# Substitutions in an antibody Fv against a bacterial YlxR domain-containing protein

Target, the YlxR domain-containing protein: MIKNLKIPVRTCIGCQCKKPKKEMIRIIRTPEGKIEIDKTGKKSGRGAYLCGNVECLDIALRKNNLNRSLKQDIPLQTLDELKKAFLKNIGENN

Starting Fv, with heavy (HC) and light (LC) chains each numbered sequentially: VH: EVQLVESGGGLVQPGRSLRLSCTASGFTFDLFGMSWVRQAPGKGLEWVAEIGTEFEDHHTEYAESVKGRFTISRDDSKSIVYLQMNSLRTEDTALYYCTRVEQLKRLETGGTVSYLSVWGKGTTVTVSS VL: DIQMTQSPSSVSASVGDRVTITCRASQSISNRLNWYQQKPGKAPKLLIYAASNLQSGVPSRFSGSGSGTDFTLTISSLQPEDFASYFCQQSNSYPYTFGGGTKVEME

Predicted structure:
Amino acid sequence: MIKNLKIPVRTCIGCQCKKPKKEMIRIIRTPEGKIEIDKTGKKSGRGAYLCGNVECLDIALRKNNLNRSLKQDIPLQTLDELKKAFLKNIGENN
Amino acid sequence: EVQLVESGGGLVQPGRSLRLSCTASGFTFDLFGMSWVRQAPGKGLEWVAEIGTEFEDHHTEYAESVKGRFTISRDDSKSIVYLQMNSLRTEDTALYYCTRVEQLKRLETGGTVSYLSVWGKGTTVTVSS
Amino acid sequence: DIQMTQSPSSVSASVGDRVTITCRASQSISNRLNWYQQKPGKAPKLLIYAASNLQSGVPSRFSGSGSGTDFTLTISSLQPEDFASYFCQQSNSYPYTFGGGTKVEME
């Protein structure tokens, strides 16, 4: 007998849509304070979620939603690294 | 407000050159690919050229009809995309649109879908003797 | 190059009609098909991306379906502002070719 499972849902910090978290890209602040993309979805730390499109990243950056969600001011160099990592994640699937 | 403004069109003789510019505002320019699409008078849409992001090493692609004559480029610091059009022909006469390229990653399938999310109003190029 | 065959080339319709436009690719493009609307004298506007996803701000009377080679755009109840030309575009492989267009005009 298969149980009904509640699907975990998260809000995209770009478009504010609610989607299953498995359909989203997670950005994390690790306990050590490092900001990175969490490709596994299982790393420890405070997370923020984005839809897998460029417009949602753009909105999140322009509106400072990432700073607010991660409760940290993010240096411009770190933001540039996050942009590159996000775009690489999008492009890896051809 | 997201906006793309093309300029540089005009009337030129066959064999001459023009450079189109497209100034972008209202979005983070370096996150998006950019593209040119043209429309001859009374005709349909023709994809012309595309330039990728810094992650894509500003990779370029061209329609066969313009390859070797047209060059797309971008200046991310100024939020401008260019189309250098050399050796112009009468069949290059068209309204040239600047467009913003969006990419959607389909996480269930791993595939990526590309589409033209924002369009400028276009700039007219007329190639005539 | 992938050829996109769009039909009909024109359709005459009245406000309230259901309008269906088809687009066929010369080879499989999965769901990598987009639809654009162009009103006379205006720039094109994105309606639908990835075969069936409505762009933000597009009315729900527009819908898209299909996969592989055969795709449709449906307007469930035509409104006065929907009289326009419609173009499909594949984004499976360069060059990202457009269909020839369908003009929807008032009967």

Every structure and binding outcome here is a computed prediction rather than a measurement.

## Step 1

Q: Could you check whether HC S117N gives the target a stronger partner than the starting design?

A: Yes, a far stronger one is predicted. In CDR-H3, serine has no stable contact with the target, while the longer asparagine just grazes target E55. So faint a contact does not explain so large a gain. HC N117 is carried forward.

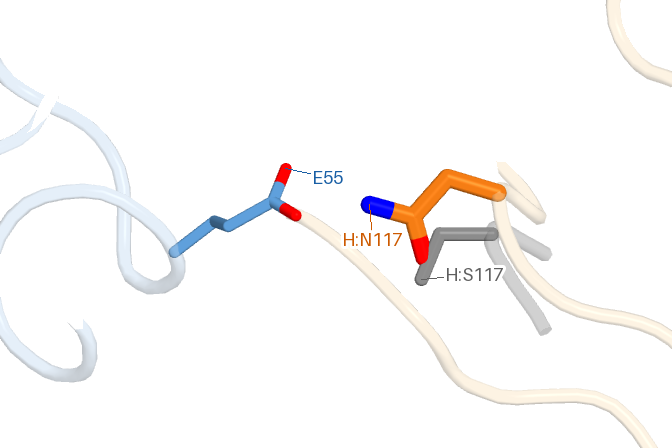
HC S117N near target E55, with the old side chain in gray, the new one in orange and the target in blue. Throughout, dashed lines are the polar contacts of just the one model drawn; the text goes by what most predictions agree on, which may be fewer bonds.

## Step 2

Q: What's the binding outcome of HC L31I?

A: A predicted improvement. This CDR-H1 leucine rests against target L57, D58 and K83. Isoleucine keeps those contacts and adds target V54 and L87, suggesting that its earlier branch better fits this partly hydrophobic surface between helices. HC D30 also gains a salt bridge to target K83, though it nears the like-charged target D80, and CDR-H3 loses hydrogen bonds to target E92 and N94. HC I31 is kept.

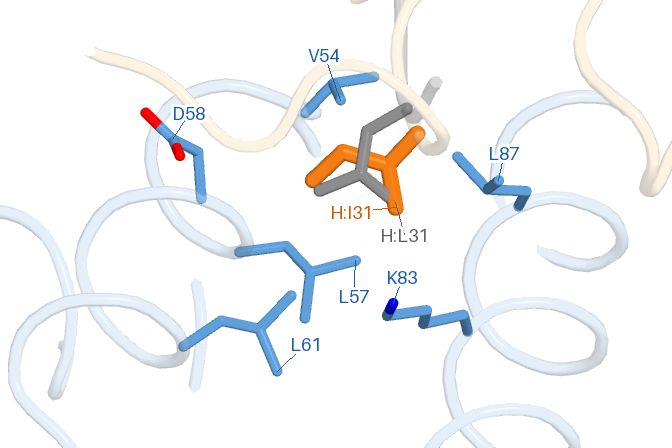
HC L31I among target V54, L57, D58, L61, K83 and L87.

## Step 3

Q: Could you let me know whether HC E102V is likely to hurt the interaction?

A: Yes, it is predicted to hurt. The CDR-H3 glutamate lies close to the negative charge of target E55, but it also hydrogen-bonds to the backbone of target V54 and E55. Valine only leans on target E55. Losing those bonds seems to cost more than removing the repulsion saves, and HC E102 stays.

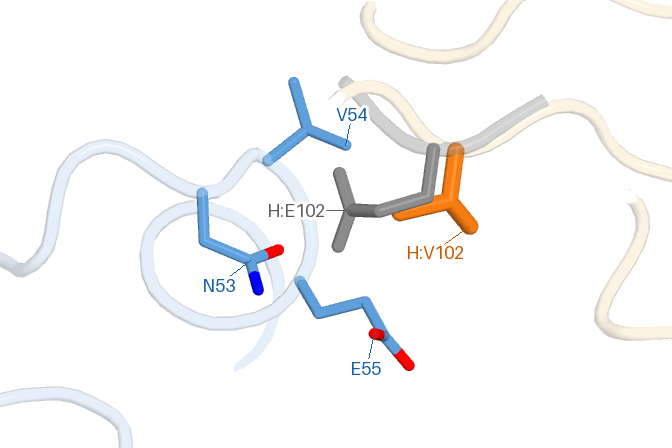
HC E102V beside target N53, V54 and E55.

## Step 4

Q: How does HC E56L look for binding?

A: Poor; predicted binding deteriorates sharply. This CDR-H2 glutamate has no lasting target contact, and the variant cannot be placed on the target with confidence, so contacts offer no explanation. The substitution is dropped.

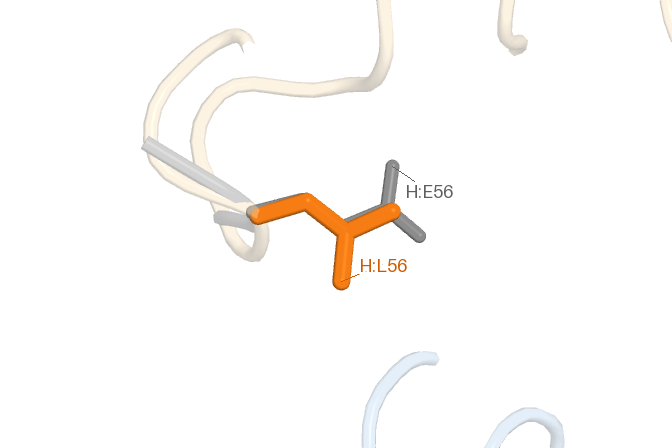
HC E56L laid onto the earlier design's pose, with no target residue close enough to draw.

## Step 5

Q: How would you describe the combined impact of HC F55Y, L104Q and T112S on binding?

A: Positive, by prediction. In CDR-H2, tyrosine keeps phenylalanine's contacts with target K83, K84 and L87 and adds a hydrogen bond to target D80. In CDR-H3, HC L104 only skims target G52 and N53, whereas glutamine hydrogen-bonds to both. At HC 112, a hydrogen bond to the backbone of target I90 gives way to packing against that residue.

The new polar bonds may outweigh losses such as the contact between HC I31 and target L87, but no single substitution can take the credit. All three join the best design so far.

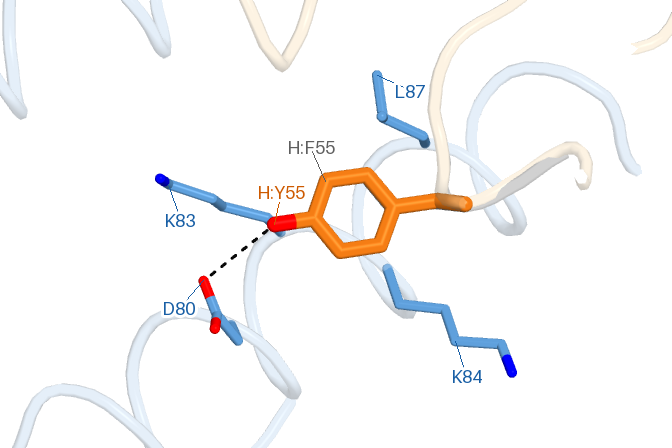
HC F55Y with target D80, K83, K84 and L87.

## Step 6

Q: If the HC S112G variant were made, would it lose grip on the target?

A: No, its modelled grip stays about the same. Serine's packing against target I90 is replaced by a bond between the two backbones, and HC T109 gains a backbone bond to target N94. A side chain seems dispensable here, but with no gain, HC S112 remains.

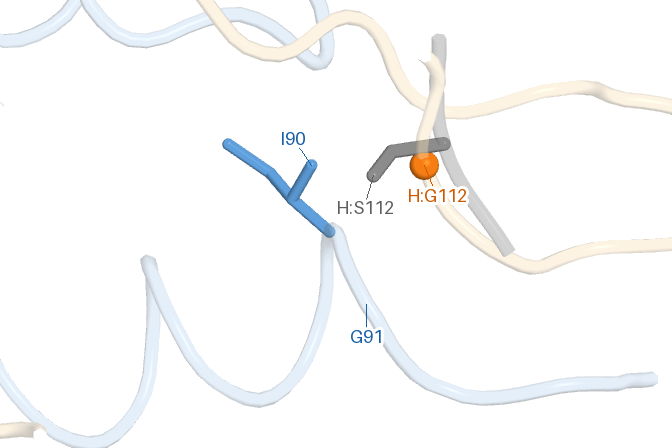
HC S112G next to target I90 and G91.

## Step 7

Q: Does HC Y55W give the target a stronger partner than the best design so far?

A: No, a roughly equivalent one is predicted. Tryptophan covers target D80, K83, K84 and L87 as tyrosine does, without the hydrogen bond to target D80. Either that bond matters little or the larger ring compensates. HC Y55 stays.

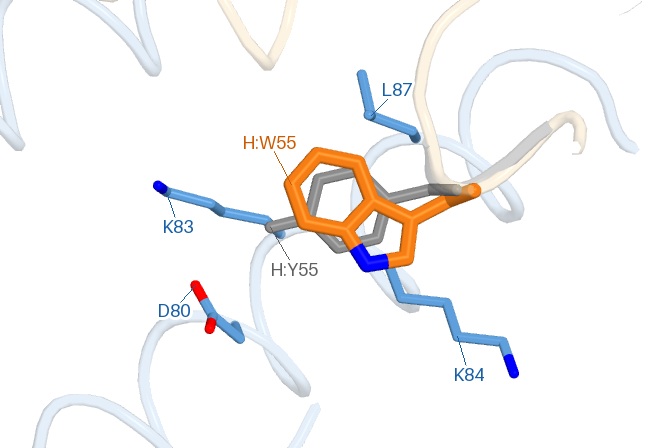
HC Y55W with target D80, K83, K84 and L87.

## Step 8

Q: What's the binding outcome of HC Q104T?

A: No meaningful shift is predicted. The shorter threonine loses glutamine's hydrogen bonds and only brushes target G52, N53 and I90, while the HC G111 backbone gains a bond to target N93. Glutamine's bonds therefore look replaceable, although HC Q104 is retained.

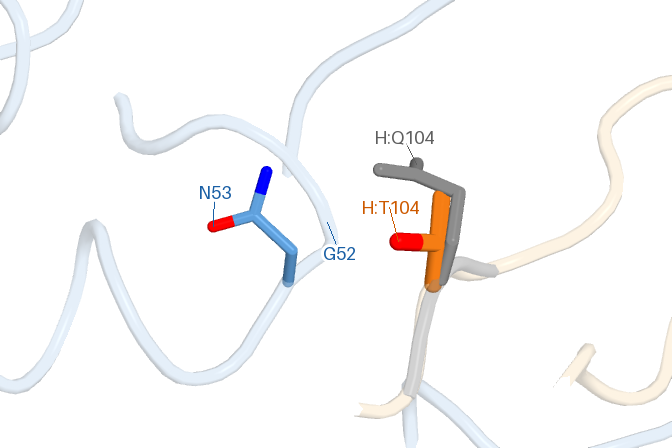
HC Q104T near target G52 and N53.

## Step 9

Q: Is HC E102N likely to hurt the interaction with the target?

A: No, the computed interaction stays about the same. Asparagine gives up the charge and the bond to target V54, but keeps a hydrogen bond to the backbone of target E55 and adds one to target N53. Set beside valine, this suggests that the position needs hydrogen bonding more than charge. HC E102 remains.

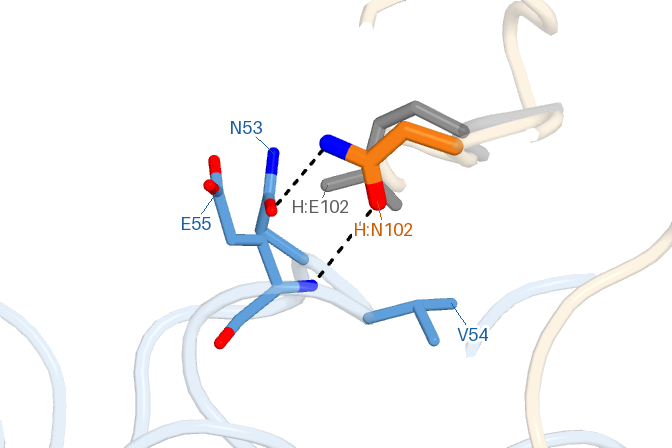
HC E102N beside target N53, V54 and E55.

## Step 10

Q: How does HC T109I look for binding?

A: Unremarkable, with predicted binding essentially unchanged. Both threonine and isoleucine make only glancing contact with target N94, so this CDR-H3 position apparently offers a hydrophobic side chain little to work with. The substitution is not kept.

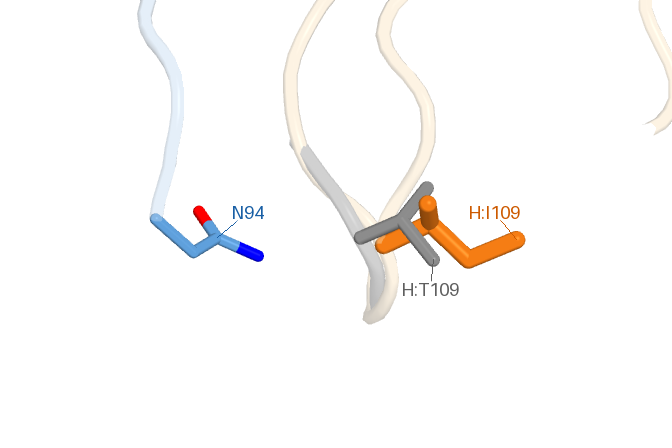
HC T109I near target N94.

## Step 11

Q: How would you describe the impact of HC F32W, L107I and N117L together?

A: Negligible, by prediction. In CDR-H1, tryptophan keeps phenylalanine's packing against target V54, E55 and D58 and adds a hydrogen bond to the last. HC I107, like leucine, contacts target E23 and N94, while HC L117 loses asparagine's light touch on target E55.

Elsewhere, HC I31 and Q103 gain contacts, but the salt bridge from HC R100 to target E55 disappears and HC E102 loses some of its hold. Gains and losses may cancel. None of the three is kept.

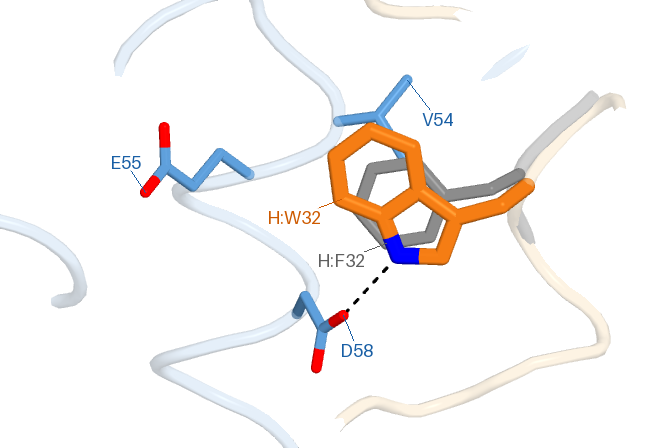
HC F32W with target V54, E55 and D58.

## Step 12

Q: If the HC Y55E variant were made, would it lose grip on the target?

A: Yes, its grip is expected to loosen greatly. Tyrosine's broad packing and its bond to target D80 vanish, leaving glutamate in faint contact with target K84, L87 and K88. Nearby lysines might seem to invite an acid, but their long carbon chains and target L87 probably suit a ring better, and target D80 may repel the charge. HC Y55 stays.

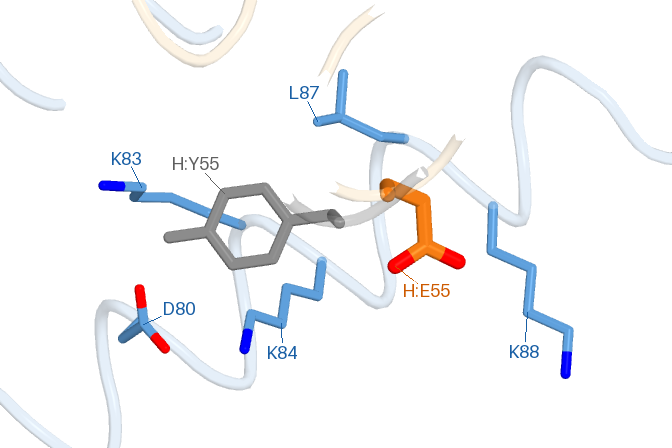
HC Y55E with target D80, K83, K84, L87 and K88.

## Step 13

Q: Could you check whether HC I31Y gives the target a stronger partner than the best design so far?

A: No, a far weaker one is predicted. Tyrosine still meets target D58 and K83, but trades target V54 and L57 for L61. The salt bridge from HC D30 to target K83 is lost too. The ring is probably too bulky for the space isoleucine fills, and HC I31 remains.

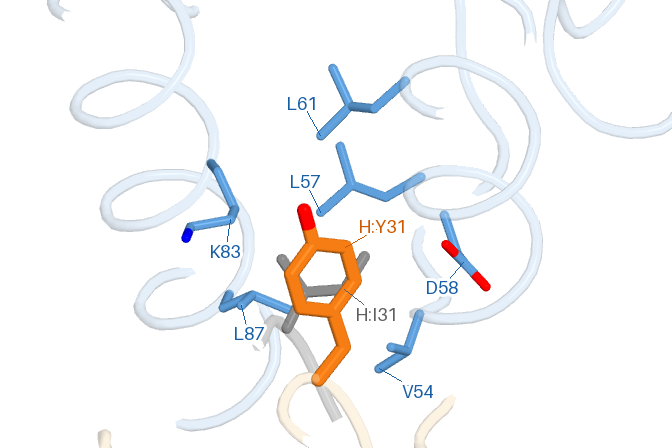
HC I31Y among target V54, L57, D58, L61, K83 and L87.

## Step 14

Q: What's the binding outcome of combining HC I31L, G111E and S112I?

A: A large predicted reduction. HC L31 loses contact with target V54, HC E111 loses glycine's backbone bond to target E92, and HC I112 lies against target G91 and E92 instead of I90. Step 2 suggests that returning to leucine contributes. The larger side chains may also displace CDR-H3, where HC Q104 and K105 change contacts, but their share cannot be separated. All three are dropped.

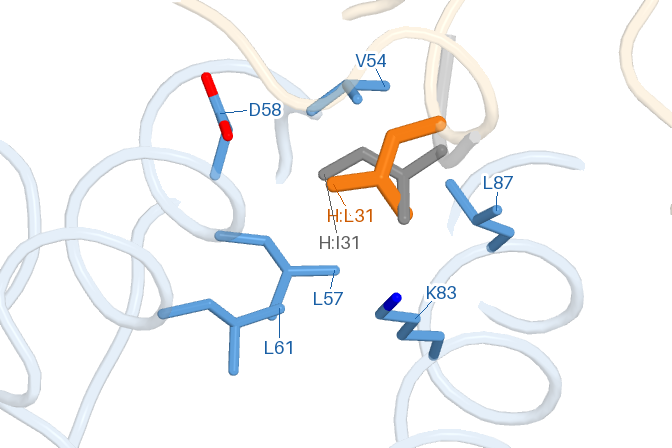
HC I31L among target V54, L57, D58, L61, K83 and L87.

## Step 15

Q: Could you let me know whether HC E102H is likely to hurt the interaction?

A: Yes, it is predicted to hurt a great deal. Histidine sits against target V54 and E55 without glutamate's bonds to their backbone, and HC F32, Q104 and E108 also lose contacts. Polarity alone seems insufficient, perhaps because a rigid ring cannot adopt the bonding geometry open to glutamate or asparagine. HC E102 stays.

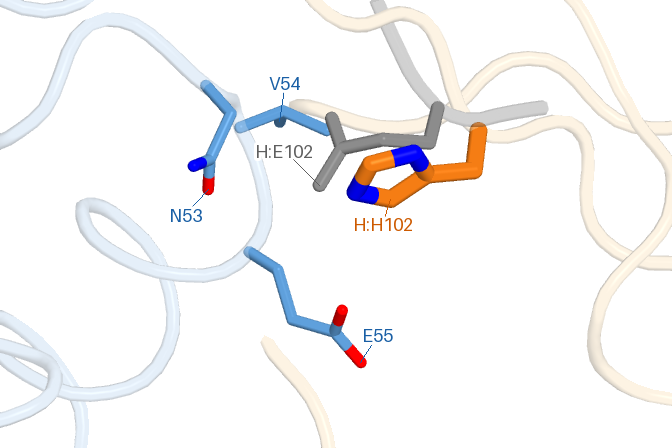
HC E102H beside target N53, V54 and E55.

## Step 16

Q: How does HC R106N look for binding?

A: Unremarkable, with computed binding about level. This CDR-H3 arginine only grazes target N94, and asparagine makes no stable contact, so there seems little to lose. HC K105 gains a bond to the backbone of target N89 as HC E108 loses one to target N94. The substitution is not kept.

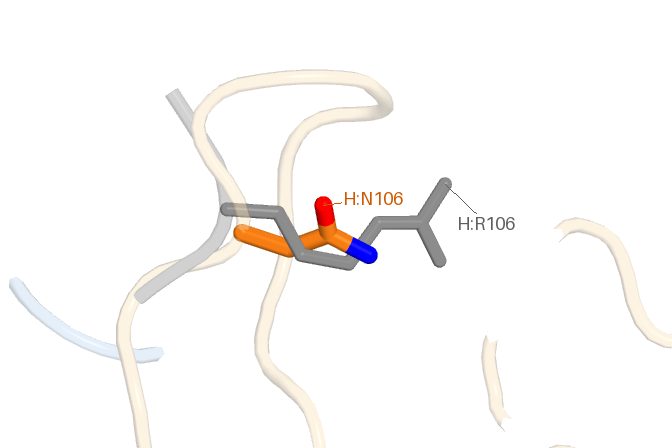
HC R106N, with no target residue close enough to draw.

## Step 17

Q: How would you describe the impact of HC F27P, Q103L and R106L together?

A: Strongly negative, by prediction. In CDR-H1, proline presses against target R62, which phenylalanine only brushes, but the neighbouring HC T28 loses its backbone bond to target D58. HC L103 keeps glutamine's faint contacts with target G52, N53, V54 and I90. HC L106 no longer reaches target N94, and HC E108 loses its bond there. Proline may distort CDR-H1, though no substitution is isolated here. All three are dropped.

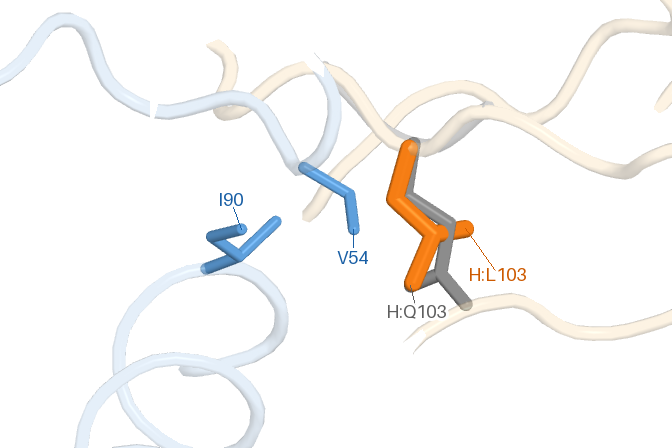
HC Q103L near target V54 and I90.

## The best design and what this target wants

The best design overall comes from step 5. It carries HC L31I, F55Y, L104Q, T112S and S117N with the LC unchanged, and is predicted to bind far better than the start, through a confidently modelled interface.

Final design: VH: EVQLVESGGGLVQPGRSLRLSCTASGFTFDIFGMSWVRQAPGKGLEWVAEIGTEYEDHHTEYAESVKGRFTISRDDSKSIVYLQMNSLRTEDTALYYCTRVEQQKRLETGGSVSYLNVWGKGTTVTVSS VL: DIQMTQSPSSVSASVGDRVTITCRASQSISNRLNWYQQKPGKAPKLLIYAASNLQSGVPSRFSGSGSGTDFTLTISSLQPEDFASYFCQQSNSYPYTFGGGTKVEME

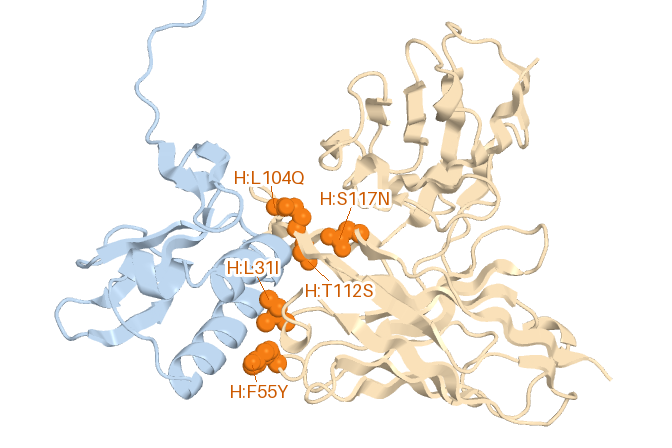
The final complex, with the target in pale blue, the binder in pale orange and the side chains that differ from the start as orange spheres.

The HC loops carry the interface. Against the target's helices, the predictions favor isoleucine at HC 31, reaching target V54 and L57, and an aromatic ring at HC 55, where tyrosine or tryptophan spans target D80, K83, K84 and L87. HC T28 and F32 add contacts with target D58, while HC D30 and R100 form salt bridges with target K83 and E55, respectively.

In CDR-H3, the predictions favor glutamate or asparagine at HC 102, bonded to the backbone of target E55. They also prefer asparagine to serine at HC 117, for unclear reasons. HC K105 holds target G52, N89 and I90, small residues look safest at HC 111 and 112, and HC 104, 106 and 109 tolerate the single substitutions tried.

The predictions argue against tyrosine at HC 31, glutamate at HC 55, and valine or histidine at HC 102. They also disfavor leucine at HC 56, even though its glutamate has no stable target contact. Proline at HC 27 and bulky residues at HC 111 and 112 deserve caution, although that evidence comes only from combined substitutions.